Mutations in a minibinder designed against a bacterial transcriptional regulator

The target is a helix-turn-helix transcriptional regulator from Actinomycetes.

Target sequence: MLYENPADNASLAELGKTIGASTRTLSRLFRDELGMTFYEWRTQLRVHHALVLLADGHDTTRTAYACGWANPSSFIAAFTDIIGTTPGRYRTGRQTTISARLKSGLRDVE

Starting binder sequence: MDFDEKLADMLQKNIGNGDRKSAKEILKEIFKVFSEERKELMEQLDKFKEDGDADGSIDYAALAAAARKLYQNTLKFLTVFLEAIAKSDQ

Backbone model:
Amino acid sequence: MLYENPADNASLAELGKTIGASTRTLSRLFRDELGMTFYEWRTQLRVHHALVLLADGHDTTRTAYACGWANPSSFIAAFTDIIGTTPGRYRTGRQTTISARLKSGLRDVE
Amino acid sequence: MDFDEKLADMLQKNIGNGDRKSAKEILKEIFKVFSEERKELMEQLDKFKEDGDADGSIDYAALAAAARKLYQNTLKFLTVFLEAIAKSDQ
């Protein structure tokens, strides 16, 4: 899935212009020092942001758009690939934890 | 020394020299921090996958905290780095 985002290439070229390095030099730096491409790195950051938003109670669709995906299907695929479970299953696990706290009899009435 | 102070110190020492070698070295430090914190996140994800249906003791708070740390620190490093580079082009 490496061939469809011209905006990603423009972003790497813009970074190269800013720091005086060619796109080729930057690509090597990402691979040699980080072990992933610039585009893979950006996807990781977007998915990690999504983990935060889902933990804060945002729904899957809103999270996808907030993190920069054009549609929820692409977000779900990327999230599942990186995290190992779907955003929906992750959210359900969080909701189960909230329900367990409520069943423990703790009341926030003050 | 907290993370923000370490970042500011590193940028002052390296960007102040104004050469391309310094910018590459700063990117390497950003990548090192990202990789170390990503390792922590992956460890929490491994626990999440192992504990899935077993007893419902998954620590979602720890997973979210690791993700928040990684995301916020990486963005903070990158933002300060890009702003410093843009300033030095003046």

All structures here are computed rather than measured, so every effect on binding is a prediction.

1. The first variant is F31Y+L41M+Y71D. In the starting binder, Phe31 lies against target Leu29, Phe30, Glu33 and Leu34, Leu41 meets target His48, and Tyr71 rests on target Leu45 and His49, hydrogen bonding to the latter. The variant is a poorer predicted binder and is set aside. It has no reliable modelled placement. Burying a hydroxyl at 31 or a charge at 71 could be costly, but the mutations cannot be separated.

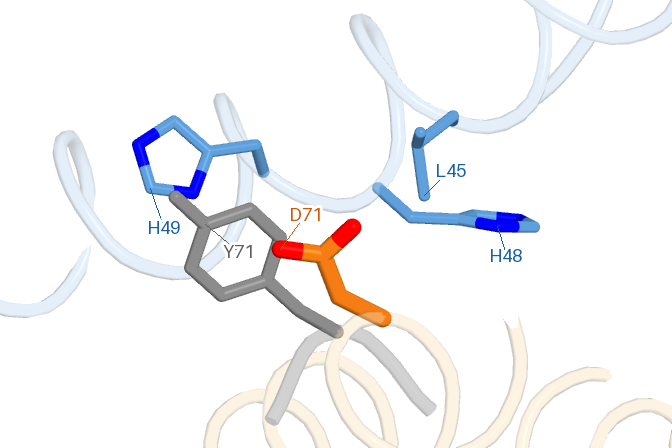
Y71D beside target Leu45, His48 and His49, with the old side chain in gray, the new one in orange and target residues in blue. Here and below, any dashes link polar atoms that lie close in one sampled model; the discussion ignores those that don't recur across predictions.

2. F31M+Y71L replaces the same two aromatic residues, which face the target's Leu29 to Leu34 stretch and its Leu45 and His49, respectively. The result is again a poorer predicted binder. Its position on the target is uncertain. Both replacements are hydrophobic, so that property alone seems insufficient at one or both sites.

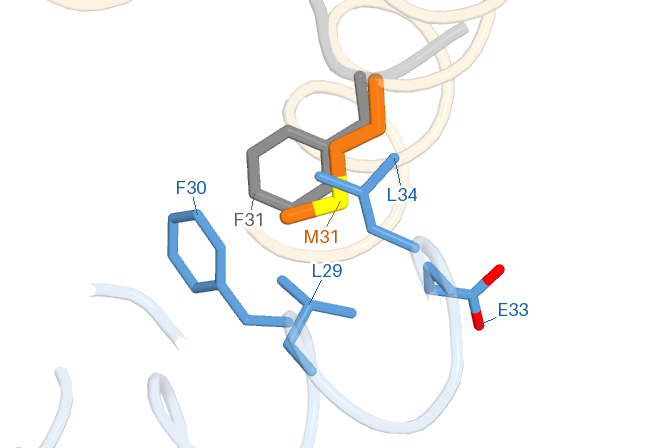
F31M with target Leu29, Phe30, Glu33 and Leu34.

3. K28W+R38V alters binder Lys28, which lies along target Leu29 and forms a salt bridge with Glu33, and binder Arg38, which hydrogen bonds to target Gln44. This too is a poorer predicted binder than the start. No dependable complex emerges, but neither new side chain can reproduce its predecessor's polar interaction, which may explain the loss.

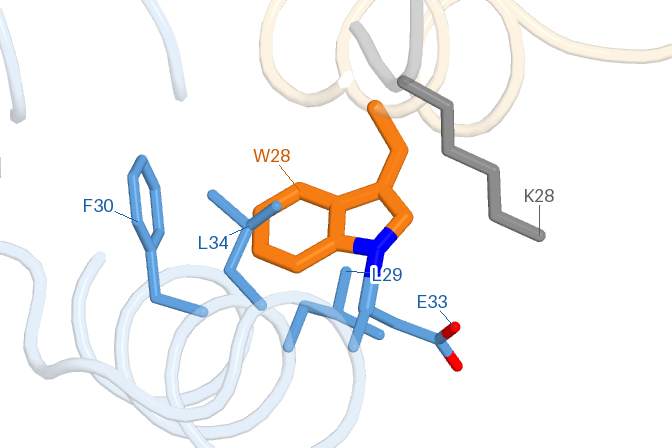
K28W with target Leu29, Phe30, Glu33 and Leu34.

4. F34A changes a residue of the binder's second helix that nestles among target Leu34, Met36, Trp41, Leu45 and His48. On its own, it makes a poorer predicted binder. The model cannot place it with confidence, probably because a methyl group leaves this largely hydrophobic pocket unfilled.

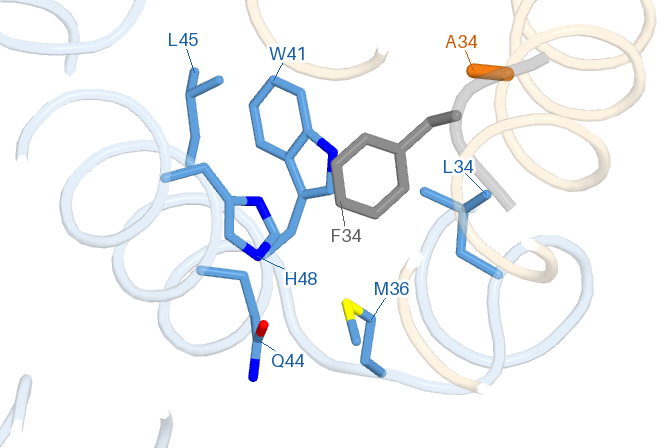
F34A amid target Leu34, Met36, Trp41, Gln44, Leu45 and His48.

5. F34W+S35K changes that same pocket residue along with binder Ser35, which only grazes target Leu34. The variant is a better predicted binder and becomes the best design so far. Trp34 lies against target Leu34, Met36, Trp41 and Leu45, while Lys35 reaches across target Leu34 to hydrogen bond with the backbone of Glu33. Fuller occupation of the pocket and the added bond may both contribute.

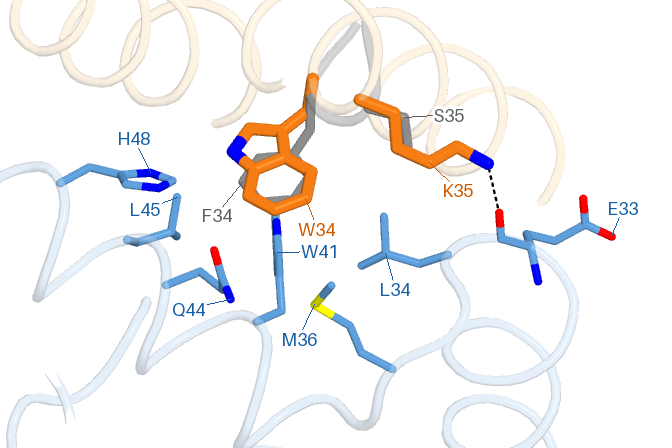
F34W+S35K with target Glu33, Leu34, Met36, Trp41, Gln44, Leu45 and His48.

6. F31L acts on binder Phe31, which now touches target Trp41 as well as Leu29, Phe30, Glu33 and Leu34. A better predicted binder results, and the mutation is kept. Leu31 holds the hydrophobic partners but leaves Glu33, and binder Tyr60 loses touch with target Thr97. A compact, branched side chain may fit better beside the enlarged Trp34, though the contacts alone do not explain the gain.

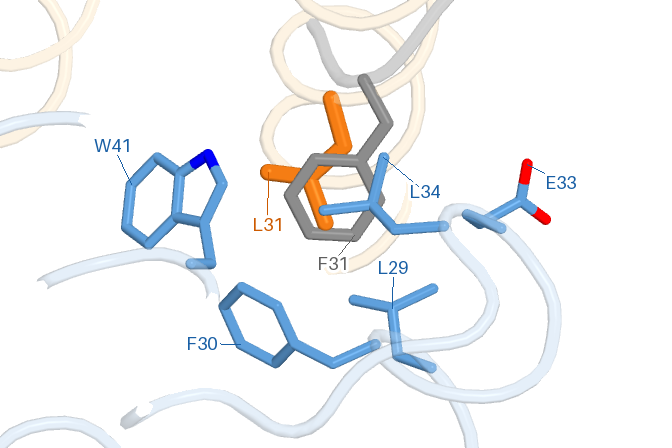
F31L with target Leu29, Phe30, Glu33, Leu34 and Trp41.

7. K28N+L41N+Y60N places asparagine at three binder sites: Lys28, paired with target Glu33; Leu41, against target His48; and Tyr60, against target Tyr90, Gly93 and Arg94. It is a far poorer predicted binder than the best design so far. No trustworthy binding mode is found. The short amide plausibly sacrifices both the salt bridge and nonpolar surface at widely spaced points.

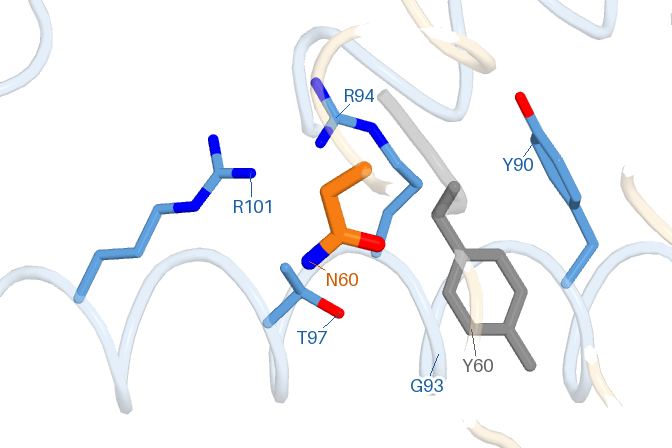
Y60N, laid onto the earlier design's pose, with target Tyr90, Gly93, Arg94, Thr97 and Arg101.

8. In R38Y+A64F, the binder residues replaced are Arg38, bonded to target Gln44, and Ala64, in faint contact with target Ala55, Tyr90 and Arg94. The pair yields a much poorer predicted binder. Its docking is unresolved. Tyrosine may fail to reproduce the bond to Gln44, or phenylalanine may crowd a space that suits alanine.

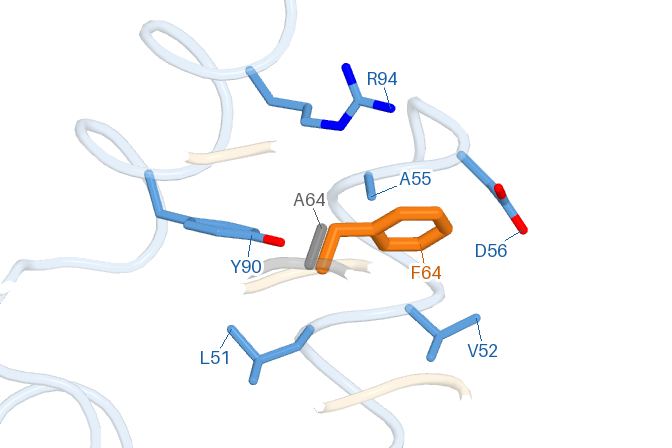
A64F near target Leu51, Val52, Ala55, Asp56, Tyr90 and Arg94.

9. M1P+K32R+Y71V changes binder Met1, which has no persistent target contact, Lys32, which brushes target Glu33, and Tyr71, which touches and hydrogen bonds to target His49. This is a better predicted binder, and all three mutations are carried forward. Pro1 and Arg32 make no lasting contact, Val71 sits against target His48 and His49, and binder Lys24 now meets target Leu29. The tyrosine's hydrogen bond thus appears dispensable. Valine may let the helices settle together, although its effect is not isolated.

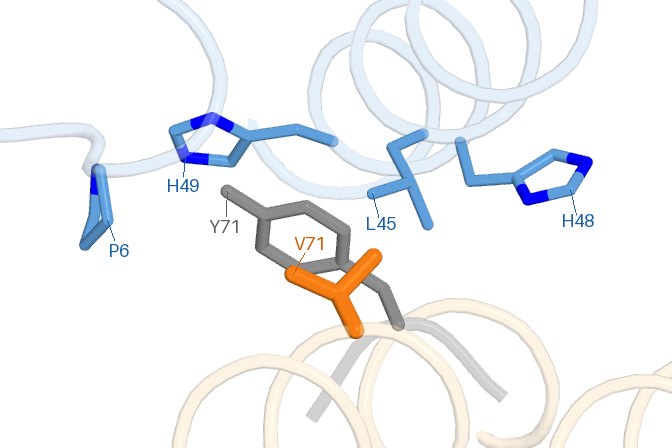
Y71V with target Pro6, Leu45, His48 and His49.

10. Y60H+A67V concerns the binder's third helix, where Tyr60 covers target Tyr90, Gly93, Arg94 and Thr97, and Ala67 faces target Leu51. The variant is a far poorer predicted binder. With no reliable complex to inspect, the cause can only be inferred: histidine offers less surface than tyrosine, and a branched valine may not fit against Leu51.

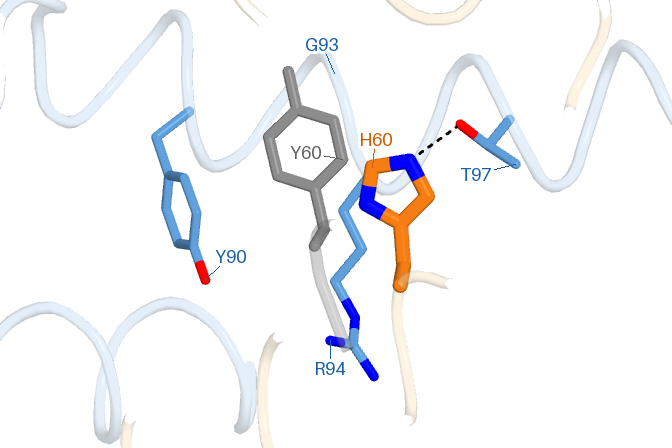
Y60H with target Tyr90, Gly93, Arg94 and Thr97.

11. R20Y+K24S+L41S replaces binder Arg20, lightly touching target Ile19 and Gly20, Lys24, on target Leu29, and Leu41, on target His48. Together they give a much poorer predicted binder. Tyr20 finds no steady partner, Ser24 only skims target Ala21 and Leu29, and Ser41 hydrogen bonds to His48. Binder Leu63 and Ala67 gain contacts with target Leu51 and His48, respectively, but Trp34 loses target Leu45 and Lys35 loses its backbone bond. The new interactions apparently cannot make up for the packing lost.

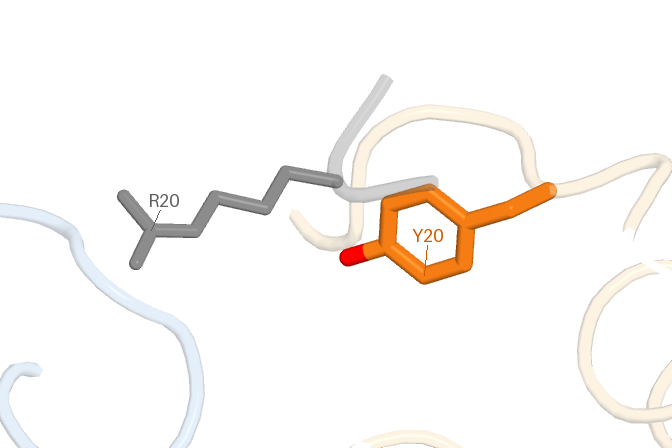
R20Y, with the old binder laid onto the new pose and no target residue close enough to be drawn.

12. W34M changes only binder Trp34, which is surrounded by target Leu34, Met36, Trp41, Gln44 and Leu45. It is a far poorer predicted binder. Met34 keeps just a marginal contact with target Leu34. Binder Leu31 shifts from target Trp41 toward Glu33 and Lys35 loses its backbone bond, although Ala23 gains target Ile19. Taken with F34A, this suggests that the pocket needs a broad aromatic ring, which may also steady neighbouring contacts.

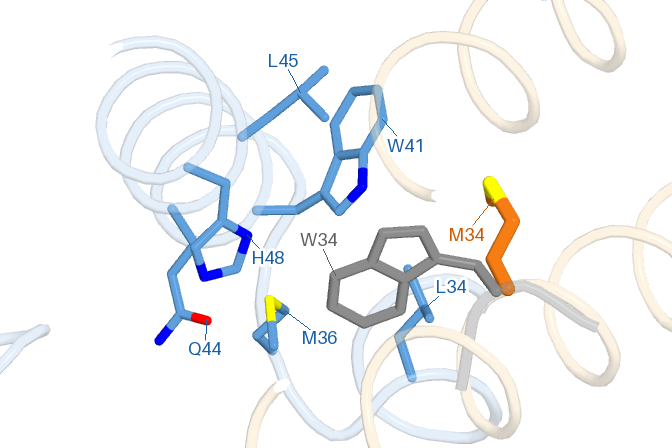
W34M amid target Leu34, Met36, Trp41, Gln44, Leu45 and His48.

13. S57E mutates a serine in the binder's third helix that has no regular contact with the target. The outcome is a poorer predicted binder. Glu57 also stays clear of the target, while the distant binder Lys24 parts from target Leu29. The contacts offer no direct explanation.

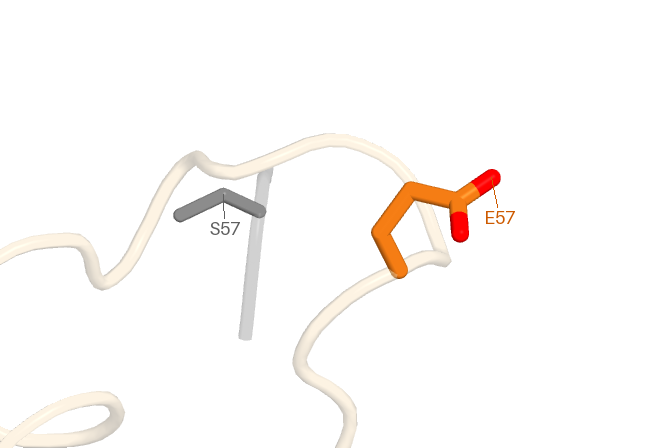
S57E, with the old binder laid onto the new pose and no target residue near enough to show.

14. L45D+L63W+V71S alters binder Leu45, against target Ile83, Leu63, at the edge of target Tyr90, and Val71, against target His48 and His49. This combination is a much poorer predicted binder. The model settles on no convincing arrangement. A charge beside Ile83, excess bulk at 63 and the loss of nonpolar surface at 71 are all possible causes.

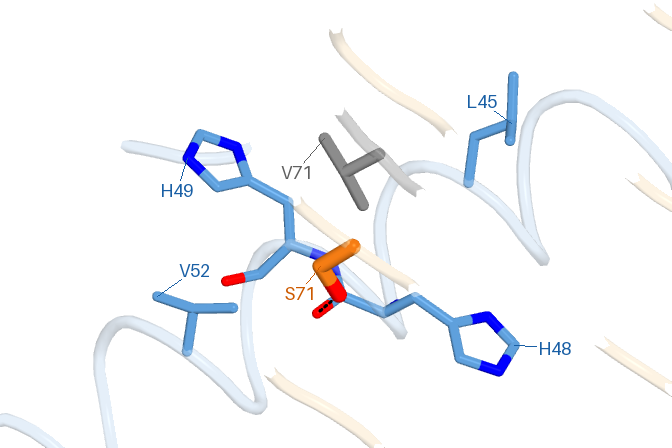
V71S with target Leu45, His48, His49 and Val52.

15. L45F+R68E again changes the binder leucine on target Ile83, together with Arg68, which lies on target Val52 and forms a salt bridge with Asp56. The variant is a poorer predicted binder. Phe45 spreads over target His48, Leu51, Ile82 and Ile83, and binder Phe48 gains target Ile83 and Gly84. Glu68 still touches Val52, but the salt bridge is gone. Placing a negative charge near Asp56 may outweigh the added packing, so phenylalanine itself is not ruled out.

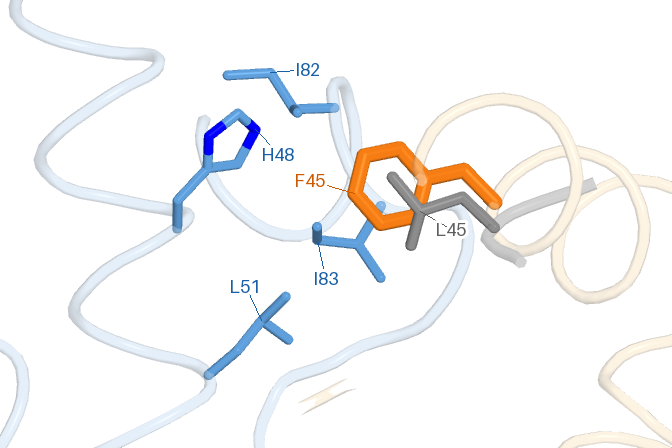
L45F with target His48, Leu51, Ile82 and Ile83.

16. R20K+R38V replaces two binder arginines, Arg20 at the fringe of target Ile19 and Gly20, and Arg38 with its hydrogen bond to target Gln44. A far poorer predicted binder results. Lys20 grazes only Ile19, Val38 scarcely reaches target His48, and binder Lys49 leaves target Gly84. Losing the bond to Gln44 is the likelier cause and agrees with the other variants at 38, although that position is never changed alone.

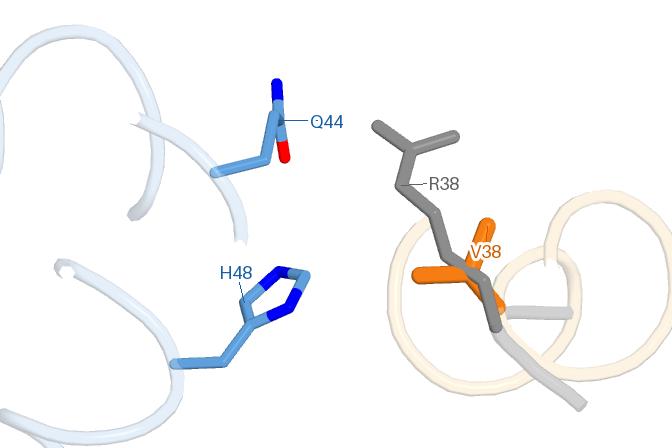
R38V with target Gln44 and His48.

17. F48W+L63V changes binder Phe48, which rests on target Thr85 and Tyr90, and Leu63, which makes only slight contact with Tyr90. The variant is a better predicted binder and becomes the best design so far. Trp48 extends to target Gly93, Val63 sits firmly against Tyr90, and binder Tyr60 gains a hydrogen bond to the Tyr90 backbone. Binder Ala23 also gains target Ile19, while Lys49, Val71 and Leu75 lose target Gly84, His49 and Pro6, respectively. The larger ring and smaller neighbour may complement each other around Tyr90.

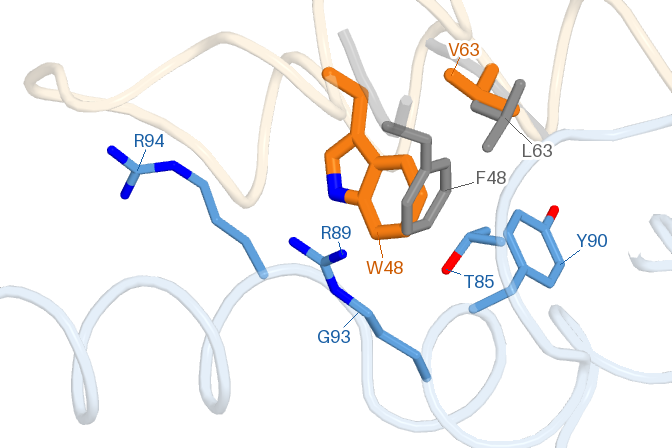
F48W+L63V, with the old binder laid onto the new pose, near target Thr85, Arg89, Tyr90, Gly93 and Arg94.

18. L27V+L82A shortens two binder leucines with only glancing contacts, Leu27 near target Leu15, Ile19 and Leu26, and Leu82 near target Leu15 and Thr18. It is a poorer predicted binder and is not kept. Val27 meets target Ile19 and Leu29, and binder Phe81 gains Thr18, but Ala82 loses contact. Binder Arg20 also loses its bond to the target Thr18 backbone, Leu78 leaves target Trp41, and Ile85 leaves target Ile19. The leucines may support the residues around them.

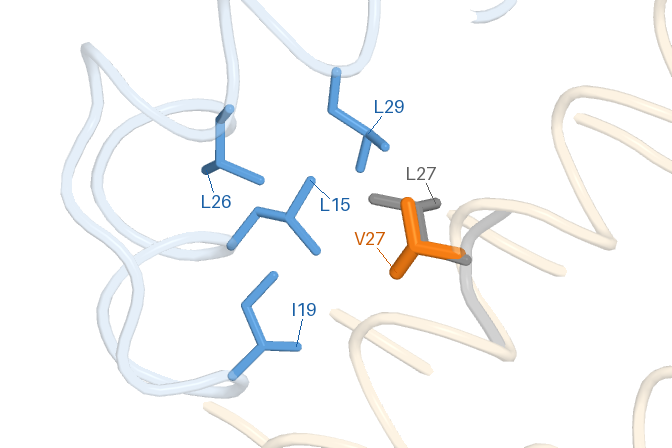
L27V with target Leu15, Ile19, Leu26 and Leu29.

The best design overall is variant 17, which carries M1P+F31L+K32R+F34W+S35K+F48W+L63V+Y71V. It is a far better predicted binder than the start, and its interface is modelled with confidence.

Final binder sequence: PDFDEKLADMLQKNIGNGDRKSAKEILKEILRVWKEERKELMEQLDKWKEDGDADGSIDYAAVAAAARKLVQNTLKFLTVFLEAIAKSDQ

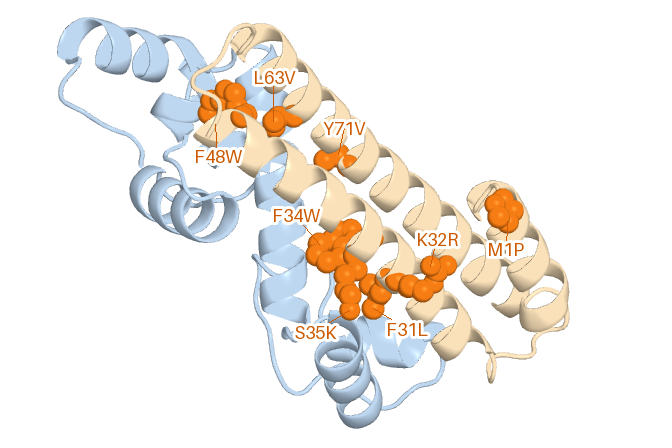
The whole final complex, with the target in pale blue, the binder in pale orange and the side chains that differ from the start as orange spheres.

Against this target, the predictions most clearly favor a large aromatic residue at binder position 34, filling the pocket of target Leu34, Met36, Trp41 and Leu45, with leucine at 31 against target Phe30. Both preferences draw on single mutations. Evidence from combined mutations favors binder Trp48, Tyr60 and Val63 around target Tyr90, and Leu41 and Val71 against target His48. It also supports a hydrophobic residue at binder position 45, alanines at 64 and 67, and leucines at 27 and 82.

Around this packing, the predictions favor long, positively charged binder side chains: Lys28 for the target Glu33 side chain, Lys35 for its backbone, Arg38 for target Gln44 and Arg68 for target Asp56. They weigh against giving up the ring at 34, putting short polar or acidic residues on the hydrophobic face, adding bulk at 63, 64 or 67, and trading away the charged partners. Even a position without target contacts can matter, as the predicted cost of glutamate at binder position 57 shows.